The target was a transposase from Gammaproteobacteria. Its site was a mostly helical surface where valine and methionine side chains lay among arginines and other polar residues.

Target sequence: MAMPVSVTKPIVGVDVAKNELVIYQSDGDLLEEIPNTKTSIKQWLKALSGTVAIAIEATNIYHLDFADLAYEAGCTIYMVGGYELKHYREGVKIRAKTDALDAKLLARYLKNEAEELRPWTPPSPLYRQLLSLFRRRAALVQARVGLVQSWSNEPLLKAAFAEQVKSMQQLETLIEKTINDQLKEAGLLGQLKRCLKVEGIGFLTGARLITAFQRGDFRNADAFIAFLGMDLRVAKSGQKDARRSLTKRGDPEARRLLHNAAMSASRTKAWKGYYEEQRTRGFSTTQALVMLARKLARVVFALLKGQSEYQPKAS

Starting binder, a three-helix design of 69 residues: DEDFEWFKKLFKDLYKDLYGDDEDEFKDFEKIFVDFMENVFKKSKGGDDRFDDDDEILDFMFFFLRRRR

Computed backbone of the complex, before any changes:
């Protein structure tokens, strides 16, 4: 994603709900509520005297109409994750949570953190379709796992339940084939083939990382890691331990697939030594796997950015 | 089977990271996971591409362990 130039436009914060938007314009300290409809959004944009810089929270799908229309109108959009906003609210010690306060908080966040933010652009149709397929598959897998747990002690209907599980798995496989077809049509199978040579990286993880790479022009591996939500935070001040945890600002399915890749990689000749070293240093199993997942993501980024062939590490 | 025992150990290690060392509660979770793995291994003959075989078990492990929350 492109790095922002300094924010010179008037700053606006937008709190999003399913049926309404609360809009705070920093110029003039103006607060208003409009219906979350394309018609109302277009009217609001038309009433602006110029384009604005907008901070908006990504909220399910409810923010998309506003973001798309404002972008088309020439406004600069900055998406703020719920996690970042929650921690920013805590940092500025706002205890009340109202729609108006959230809209103002978003404007404050953009004003103060603009150099850390990147302007949002609409995702390509390919990116949107691939993410939808991954999301549908993830939802299906999660539901199937829950049913397997719920039905673990049901002998009377065991065979009937097994047929339902099989049907769900067949749809999951069809989704995987559909993802592959989309990558093939986009000319991305060559990149996928290179990713698959990295020990631990299978079809789903490789395809998901390629999808993430398609979202923007990442300056470096750190930017890619941050986009995935795999960047680390240090425990808050005053603590002696150096425990680190994921920010989790990105797509959870990408992180899940990378974690799976790390688990597979941890027993391979190429990566077992790295994994074991982290465990010897005192990191937990989860921590060591996250560290390996981040390393796998960096390797894949280098392959995608440089268009180079992967070379396995010496055993 | 070496692969089966590896998944069992991984499951235990991840459970411990998430929920600690309550052995009675763990055994309930472990029984369901082991039954699931036995089903998967019954259908599998052990292929040349272990990463593809791993996905079904790892997907289950991830979502199953997190359902407690």
């Amino acid at each position: 994603m492109a790095m922002p130039v300094s924010v010179t436009k008037p700053i606006v914060g937008v709190d999003v709900a399913k049926n309404e938007l609360v809009i705070y314009q920093s110029d003039g300290d103006l607060l208003e509520e409009i219906p979350n409809t394309k018609t109302s959004i277009k009217q609001w944009l038309k009433a602006l005297s110029g384009t604005v810089a907008i901070a908006i929270e990504a909220t399910n799908i409810y923010h998309l109409d506003f973001a798309d229309l404002a972008y088309e109108a020439g406004c600069t959009i900055y998406m703020v994750g719920g996690y970042e906003l929650k921690h920013y609210r805590e940092g500025v010690k706002i205890r009340a949570k109202t729609d108006a306060l959230d809209a103002k908080l978003l404007a404050r966040y953009l004003k103060n953190e603009a150099e850390e933010l990147r302007p949002w652009t609409p995702p390509s149709p390919l990116y949107r379709q691939l993410l939808s397929l991954f999301r549908r598959r993830a939802a299906l897998v999660q539901a199937r796992v829950g049913l397997v747990q719920s039905w673990s002690n049901e002998p009377l209907l065991k065979a009937a339940f097994a047929e339902q599980v099989k049907s769900m798995q067949q749809l999951e496989t069809l989704i995987e084939k559909t993802i592959n077809d989309q990558l093939k049509e986009a000319g991305l199978l060559g990149q996928l083939k290179r990713c698959l040579k990295v020990e631990g990286i299978g079809f789903l993880t490789g395809a998901r990382l390629i999808t993430a790479f398609q979202r923007g022009d990442f300056r470096n591996a750190d930017a890619f890691i941050a986009f995935l939500g795999m960047d680390l935070r240090v425990a808050k001040s005053g603590q002696k331990d150096a425990r680190r945890s994921l920010t989790k600002r990105g797509d959870p399915e990408a992180r899940r697939l990378l974690h799976n890749a790390a688990m597979s990689a941890s027993r391979t000749k190429a990566w077992k030594g790295y994994y074991e070293e982290q465990r010897t240093r005192g990191f937990s199993t989860t921590q060591a796997l996250v560290m390996l997942a981040r390393k796998l993501a960096r390797v894949v980024f280098a392959l995608l950015k440089g268009q180079s062939e992967y070379q396995p590490k010496a055993s | 089977d070496e692969d089966f025992e590896w998944f069992k150990k991984l499951f235990k290690d991840l459970y411990k990271d998430l929920y600690g060392d309550d052995e009675d509660e763990f055994k309930d979770f472990e029984k369901i996971f082991v039954d699931f793995m036995e089903n998967v291994f019954k259908k599998s003959k052990g292929g040349d591409d272990r990463f593809d075989d791993d996905d079904e078990i790892l997907d289950f492990m991830f979502f199953f362990l997190r359902r407690r929350r």

All structures and changes in binding here came from computation, not measurement. Residues numbered below 70 are the binder's, and the rest are the target's.

Binder helix 3 initially made most of the interface, with phenylalanines against Val141, Val145 and Val148, and Asp59 paired with Arg137 and Arg256. Helix 1 reached Met263, Arg267 and Thr285. Each mutant was built on, and compared with, the best design so far, called the parent.

The Asp17Tyr + Phe64Thr mutant was predicted to be strongly affinity-reducing. Asp17 had hydrogen-bonded to Thr286 and the backbone of Thr285 and Thr286, while Phe64 had rested against Gln149. A bulky tyrosine probably could not replace a carboxylate at that backbone, but the mutant could not be placed reliably on the target, so the cause stayed uncertain.

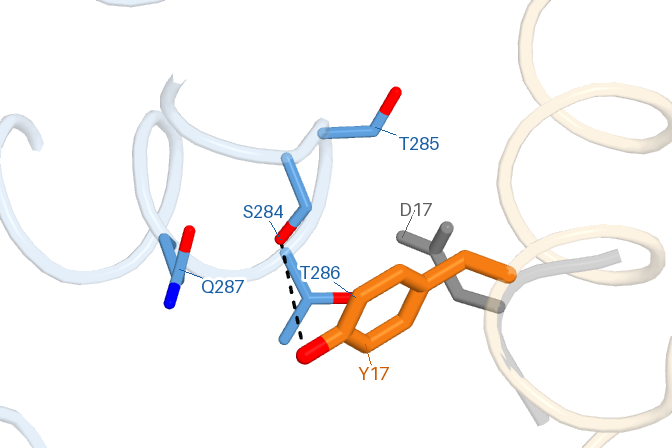
Asp17Tyr near Thr285 and Thr286, with the old side chain gray, the new one orange and target residues blue. Dashes in these pictures mark polar contacts in a single prediction; the text counts only contacts that most of the models share.

The predicted effect of Asp13Ala + Phe63Thr was much weaker binding. Asp13 had touched Thr285, and Phe63 had nestled among Val141, Gln142, Val145 and Arg256. Again no trustworthy complex emerged, though threonine would plausibly leave much of the ring's space empty.

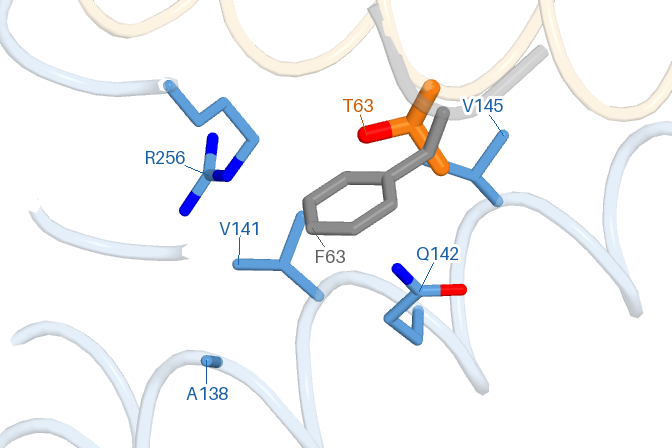
Phe63Thr among Val141, Gln142, Val145 and Arg256.

Phe7Tyr + Phe62Trp brought a predicted gain in binding and became the parent. On helix 1, Phe7 had only grazed Arg267, whereas tyrosine hydrogen-bonded to it. On helix 3, the larger Trp62 ring kept the contact with Arg256 and extended to His259. Either could have outweighed the loss of contact between Trp6 and Met263.

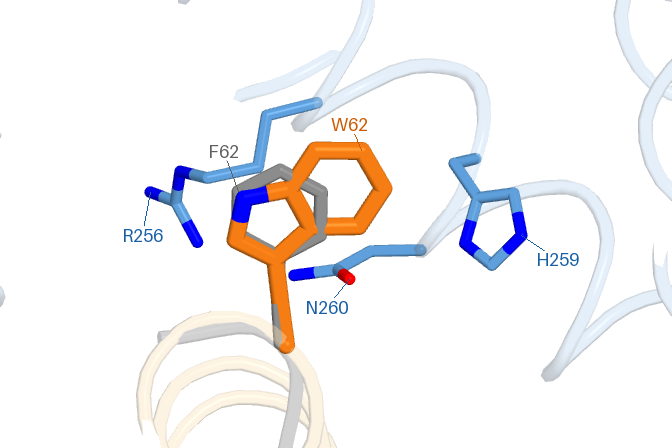
Phe62Trp beside Arg256, His259 and Asn260.

For Trp62Asn + Phe63Tyr, computed affinity was far lower than the parent's. Asn62 stayed against Arg256 and hydrogen-bonded to Asn260, but gave up His259. Tyr63 kept the phenylalanine's contacts and added a hydrogen bond to Arg256. The new bonds apparently did not repay the loss of the indole, the cost of burying a hydroxyl, or both.

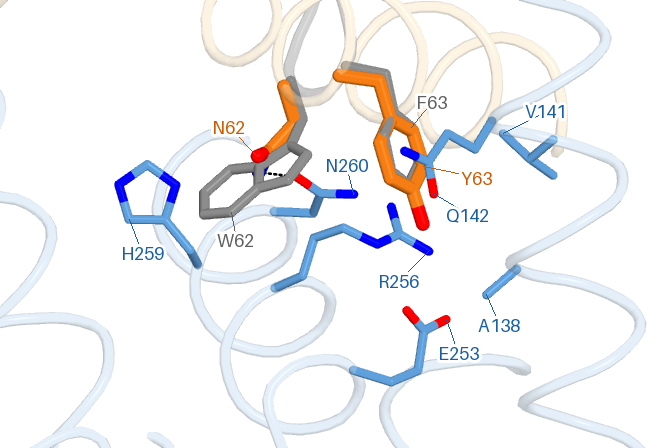
Trp62Asn + Phe63Tyr with Val141, Gln142, Arg256, His259 and Asn260.

Phe63Tyr + Phe64His was classed as affinity-reducing in the prediction. Tyr63 again bonded to Arg256, and His64 added a hydrogen bond to the existing contact with Gln149. The contacts alone did not explain the drop, although polar rings generally cost more to strip of water.

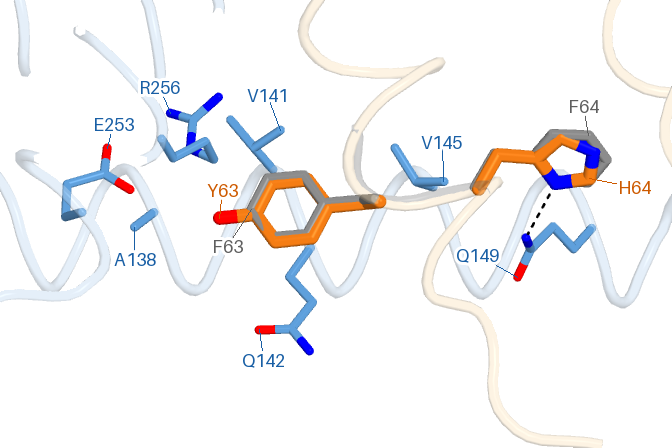
Phe63Tyr + Phe64His with Val141, Val145, Gln149 and Arg256.

Trp6Phe + Phe60Val was expected to weaken binding. Phe6 still lay against Arg267, but Val60 reached only Val145, where the ring had also covered Val148. Hydrogen bonds from Tyr7 to Arg267 and Asp54 to Ser264 disappeared too, and new Phe51 contacts with Lys177, Asn180 and Phe203 seemingly did not compensate.

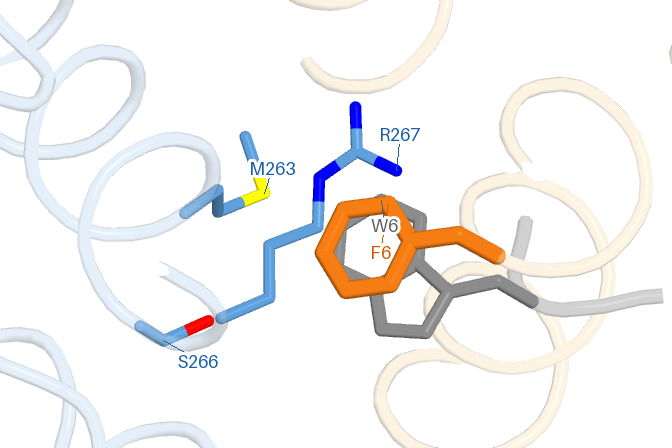
Trp6Phe near Met263, Ser266 and Arg267.

The modelled consequence of Phe60Ile + Phe64Ser was a loss of affinity. Ile60 left Val148 and scarcely reached Val145, while Ser64 traded packing against Gln149 for a hydrogen bond. Other contacts shifted, with Tyr7 and Glu56 losing their hydrogen bonds to the target. This stretch of target helix seemed to prefer broad rings.

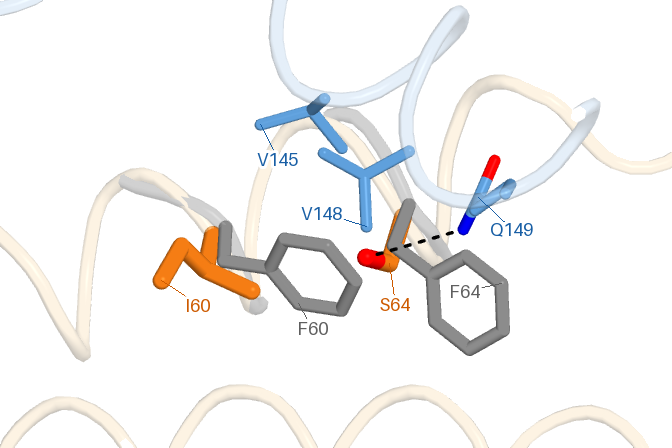
Phe60Ile + Phe64Ser facing Val145, Val148 and Gln149.

With Asp59Leu + Phe63Leu, predicted affinity fell far below the parent's. Asp59 had formed salt bridges with Arg137 and Arg256 and a hydrogen bond with Asn260, none of which a leucine side chain can make. The Phe63 ring next to Val141 and Val145 went at the same time. With no dependable structure for the complex, either loss remained a plausible cause.

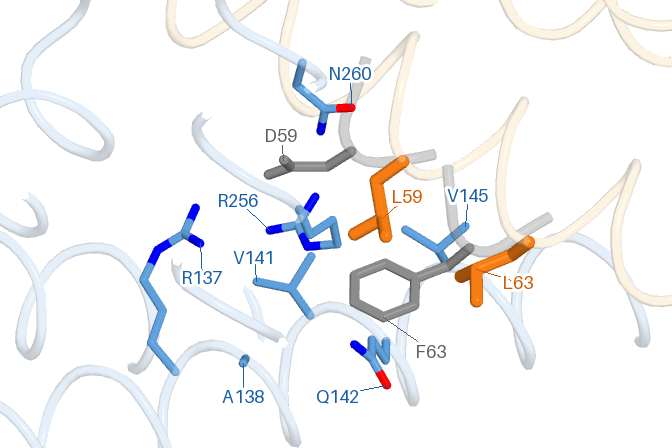
Asp59Leu + Phe63Leu with Arg137, Val141, Val145, Arg256 and Asn260.

Glu56Tyr + Trp62Gln was computed to be affinity-reducing. Tyr56 preserved the glutamate's hydrogen bond to Gln169 and added contact with Arg144. Gln62 bonded to Asn260 and the Arg256 backbone and touched Met263, but left His259, while Tyr7 released Arg267. As with Asn62, polar bonds appeared to be a poor exchange for the indole, though Tyr56 may have contributed.

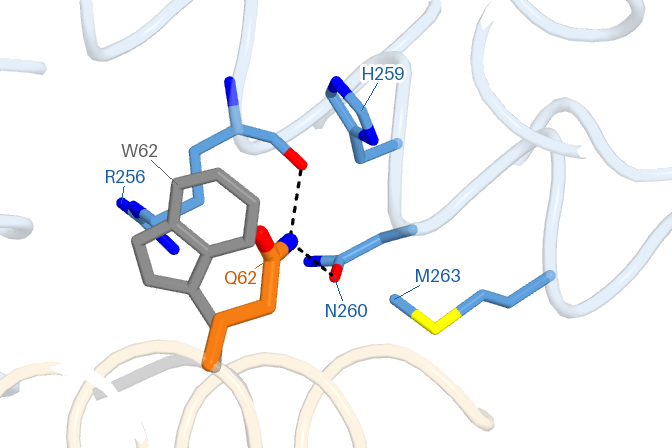
Trp62Gln with Arg256, His259, Asn260 and Met263.

The expected effect of Phe51Glu + Leu58Phe was stronger binding, and both helix 3 mutations were carried forward. Leu58 had lain against Asn260 and Met263, and phenylalanine covered Ser264 as well. Position 51 had no persistent target contact in either the parent or the mutant. That made the wider ring the more obvious explanation, but it was never tested alone.

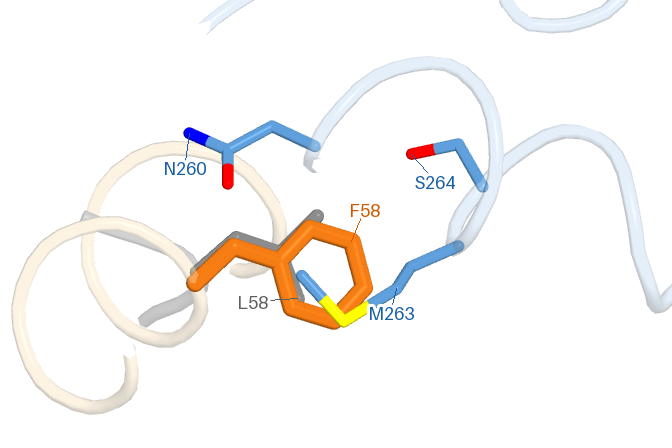
Leu58Phe against Asn260, Met263 and Ser264.

Leu10Val + Asp17Thr produced a large predicted loss of binding. Val10 hardly reached Met263, which leucine had packed against, and Thr17 merely brushed Thr286, without the aspartate's hydrogen bonds. Tyr7 also lost its bond to Arg267, suggesting that helix 1 had loosened along its length.

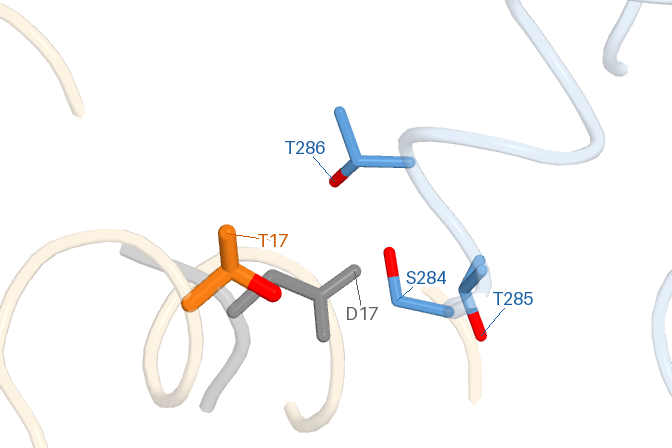
Asp17Thr near Ser284, Thr285 and Thr286.

For Asp53Thr + Asp55Asn, modelled affinity was higher, and this mutant became the parent. Neither helix 3 aspartate had held a steady target contact. Thr53 made none either, and Asn55 only skimmed Leu204. Nearby, however, Glu51 now settled against Gly202 and hydrogen-bonded to the Phe203 backbone. Removing charge from this very acidic stretch may have helped it get there.

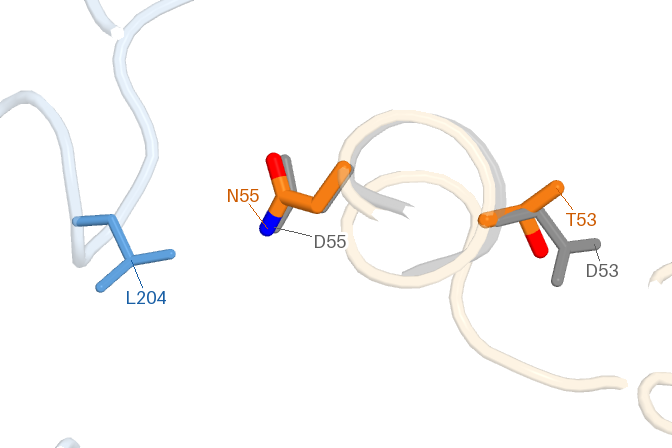
Asp53Thr + Asp55Asn with target Leu204.

Leu10Val + Phe58Trp was predicted to be strongly affinity-reducing. Val10 again all but lost Met263. Trp58 kept Asn260 and Met263 and hydrogen-bonded to Ser264, but the salt bridge from Asp54 to Arg267 broke. Both mutants containing Val10 had fared badly, which cast suspicion on it without clearing the bulkier tryptophan.

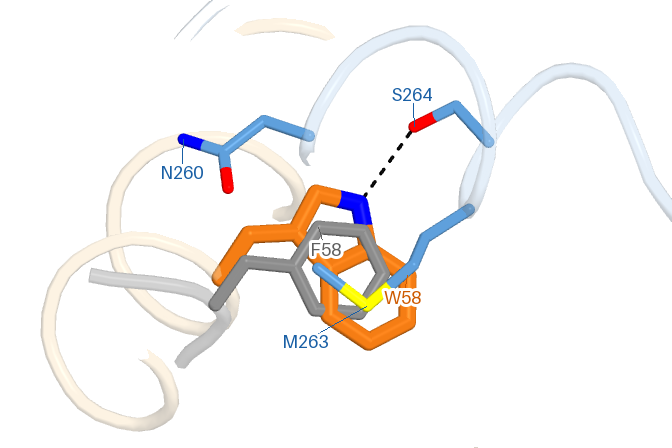
Phe58Trp beside Asn260, Met263 and Ser264.

Gly46Lys + Asp49Ser was expected to make binding neither stronger nor weaker, so the parent stayed. These loop positions had no lasting target contact before or after. Lys43 lost a hydrogen bond to Gln169 and Trp62 lost a contact with Arg255, apparently at little cost.

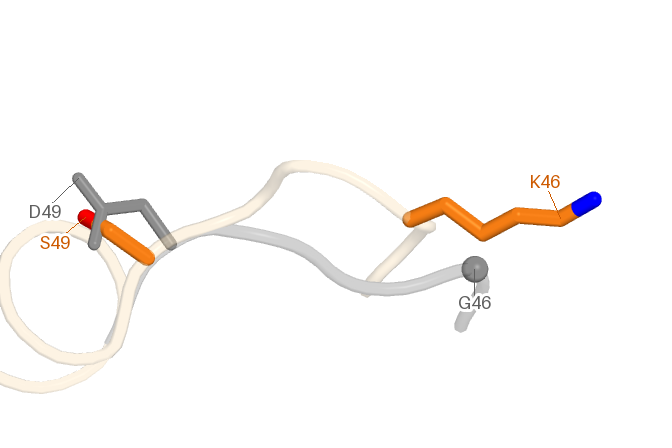
Gly46Lys + Asp49Ser, with no target residue close enough to draw.

Asp28Glu + Phe29Asp made essentially no difference to predicted binding and was not kept. Neither helix 2 position engaged the target steadily in either version, which probably explained why even replacing a ring with a charge was tolerated.

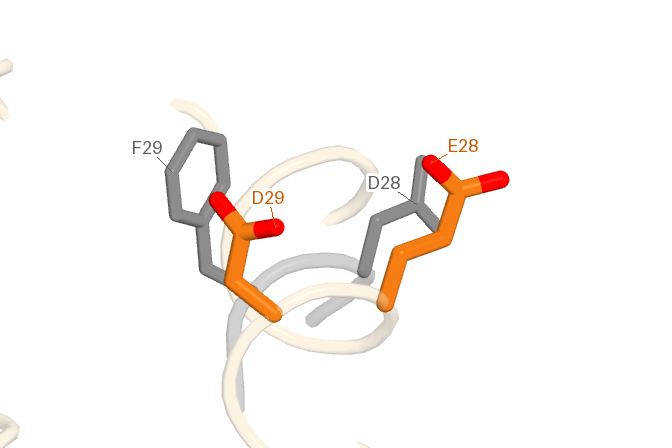
Asp28Glu + Phe29Asp, with no target residue near enough to show.

With Arg66Asp + Arg67Lys, computed affinity was similar, and the parent was retained. Position 66 had no regular target partner with either side chain. Arg67, near the end of helix 3, had touched Gly146 and hydrogen-bonded to Gln149, whereas lysine only just reached Gln149. Those contacts therefore seemed to contribute little.

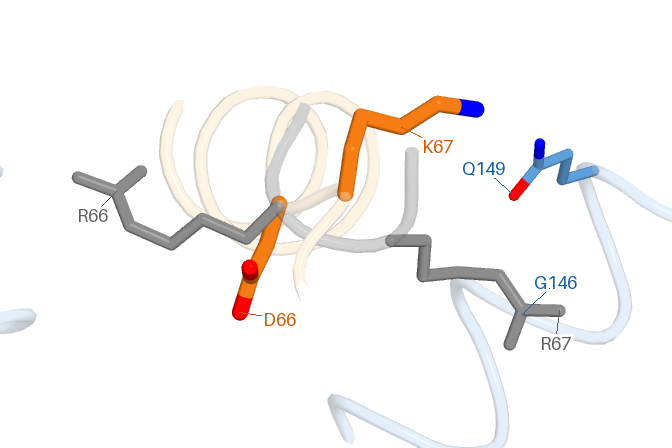
Arg66Asp + Arg67Lys with Gly146 and Gln149.

The best design overall carried Phe7Tyr + Phe51Glu + Asp53Thr + Asp55Asn + Leu58Phe + Phe62Trp. It was predicted to bind far better than the starting binder, and its interface was modelled with confidence.

Final sequence: DEDFEWYKKLFKDLYKDLYGDDEDEFKDFEKIFVDFMENVFKKSKGGDDREDTDNEIFDFMWFFLRRRR

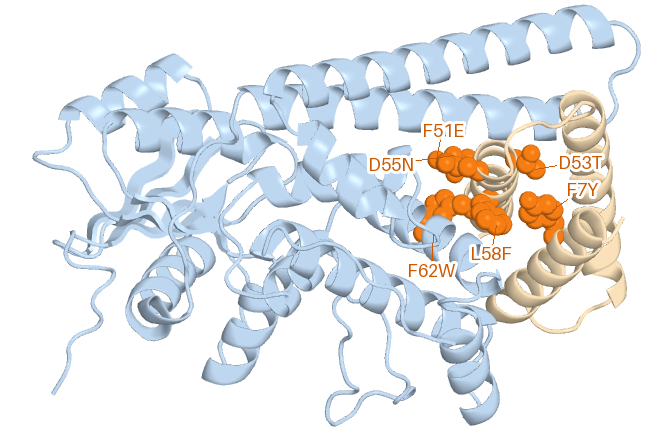
The final complex, with the target pale blue, the binder pale orange and side chains that differ from the start as orange spheres.

Since mutations always came in pairs, preferences at single positions remained inferences. The predictions favored an aromatic face on helix 3: Phe58 over Asn260, Met263 and Ser264, Trp62 against Arg256 and His259, and Phe60, Phe63 and Phe64 along the target helix from Val141 to Gln149. Around those rings they favored carboxylates with definite partners, namely Asp59 at Arg256, Asp54 at Arg267 and Glu51 at the Phe203 backbone, with neutral residues at 53 and 55.

On helix 1, they favored a leucine at 10, long enough to reach Met263, and an aspartate at 17 to bond with Thr285 and Thr286. The case for Tyr7 was less clear, as its bond to Arg267 was not among the final contacts. The changes to avoid, going by these predictions, were shrinking the interface rings or making them more polar, shortening Leu10, and replacing Asp17 or Asp59. Mutants that gave up aromatic packing were predicted to bind more weakly even when they gained hydrogen bonds.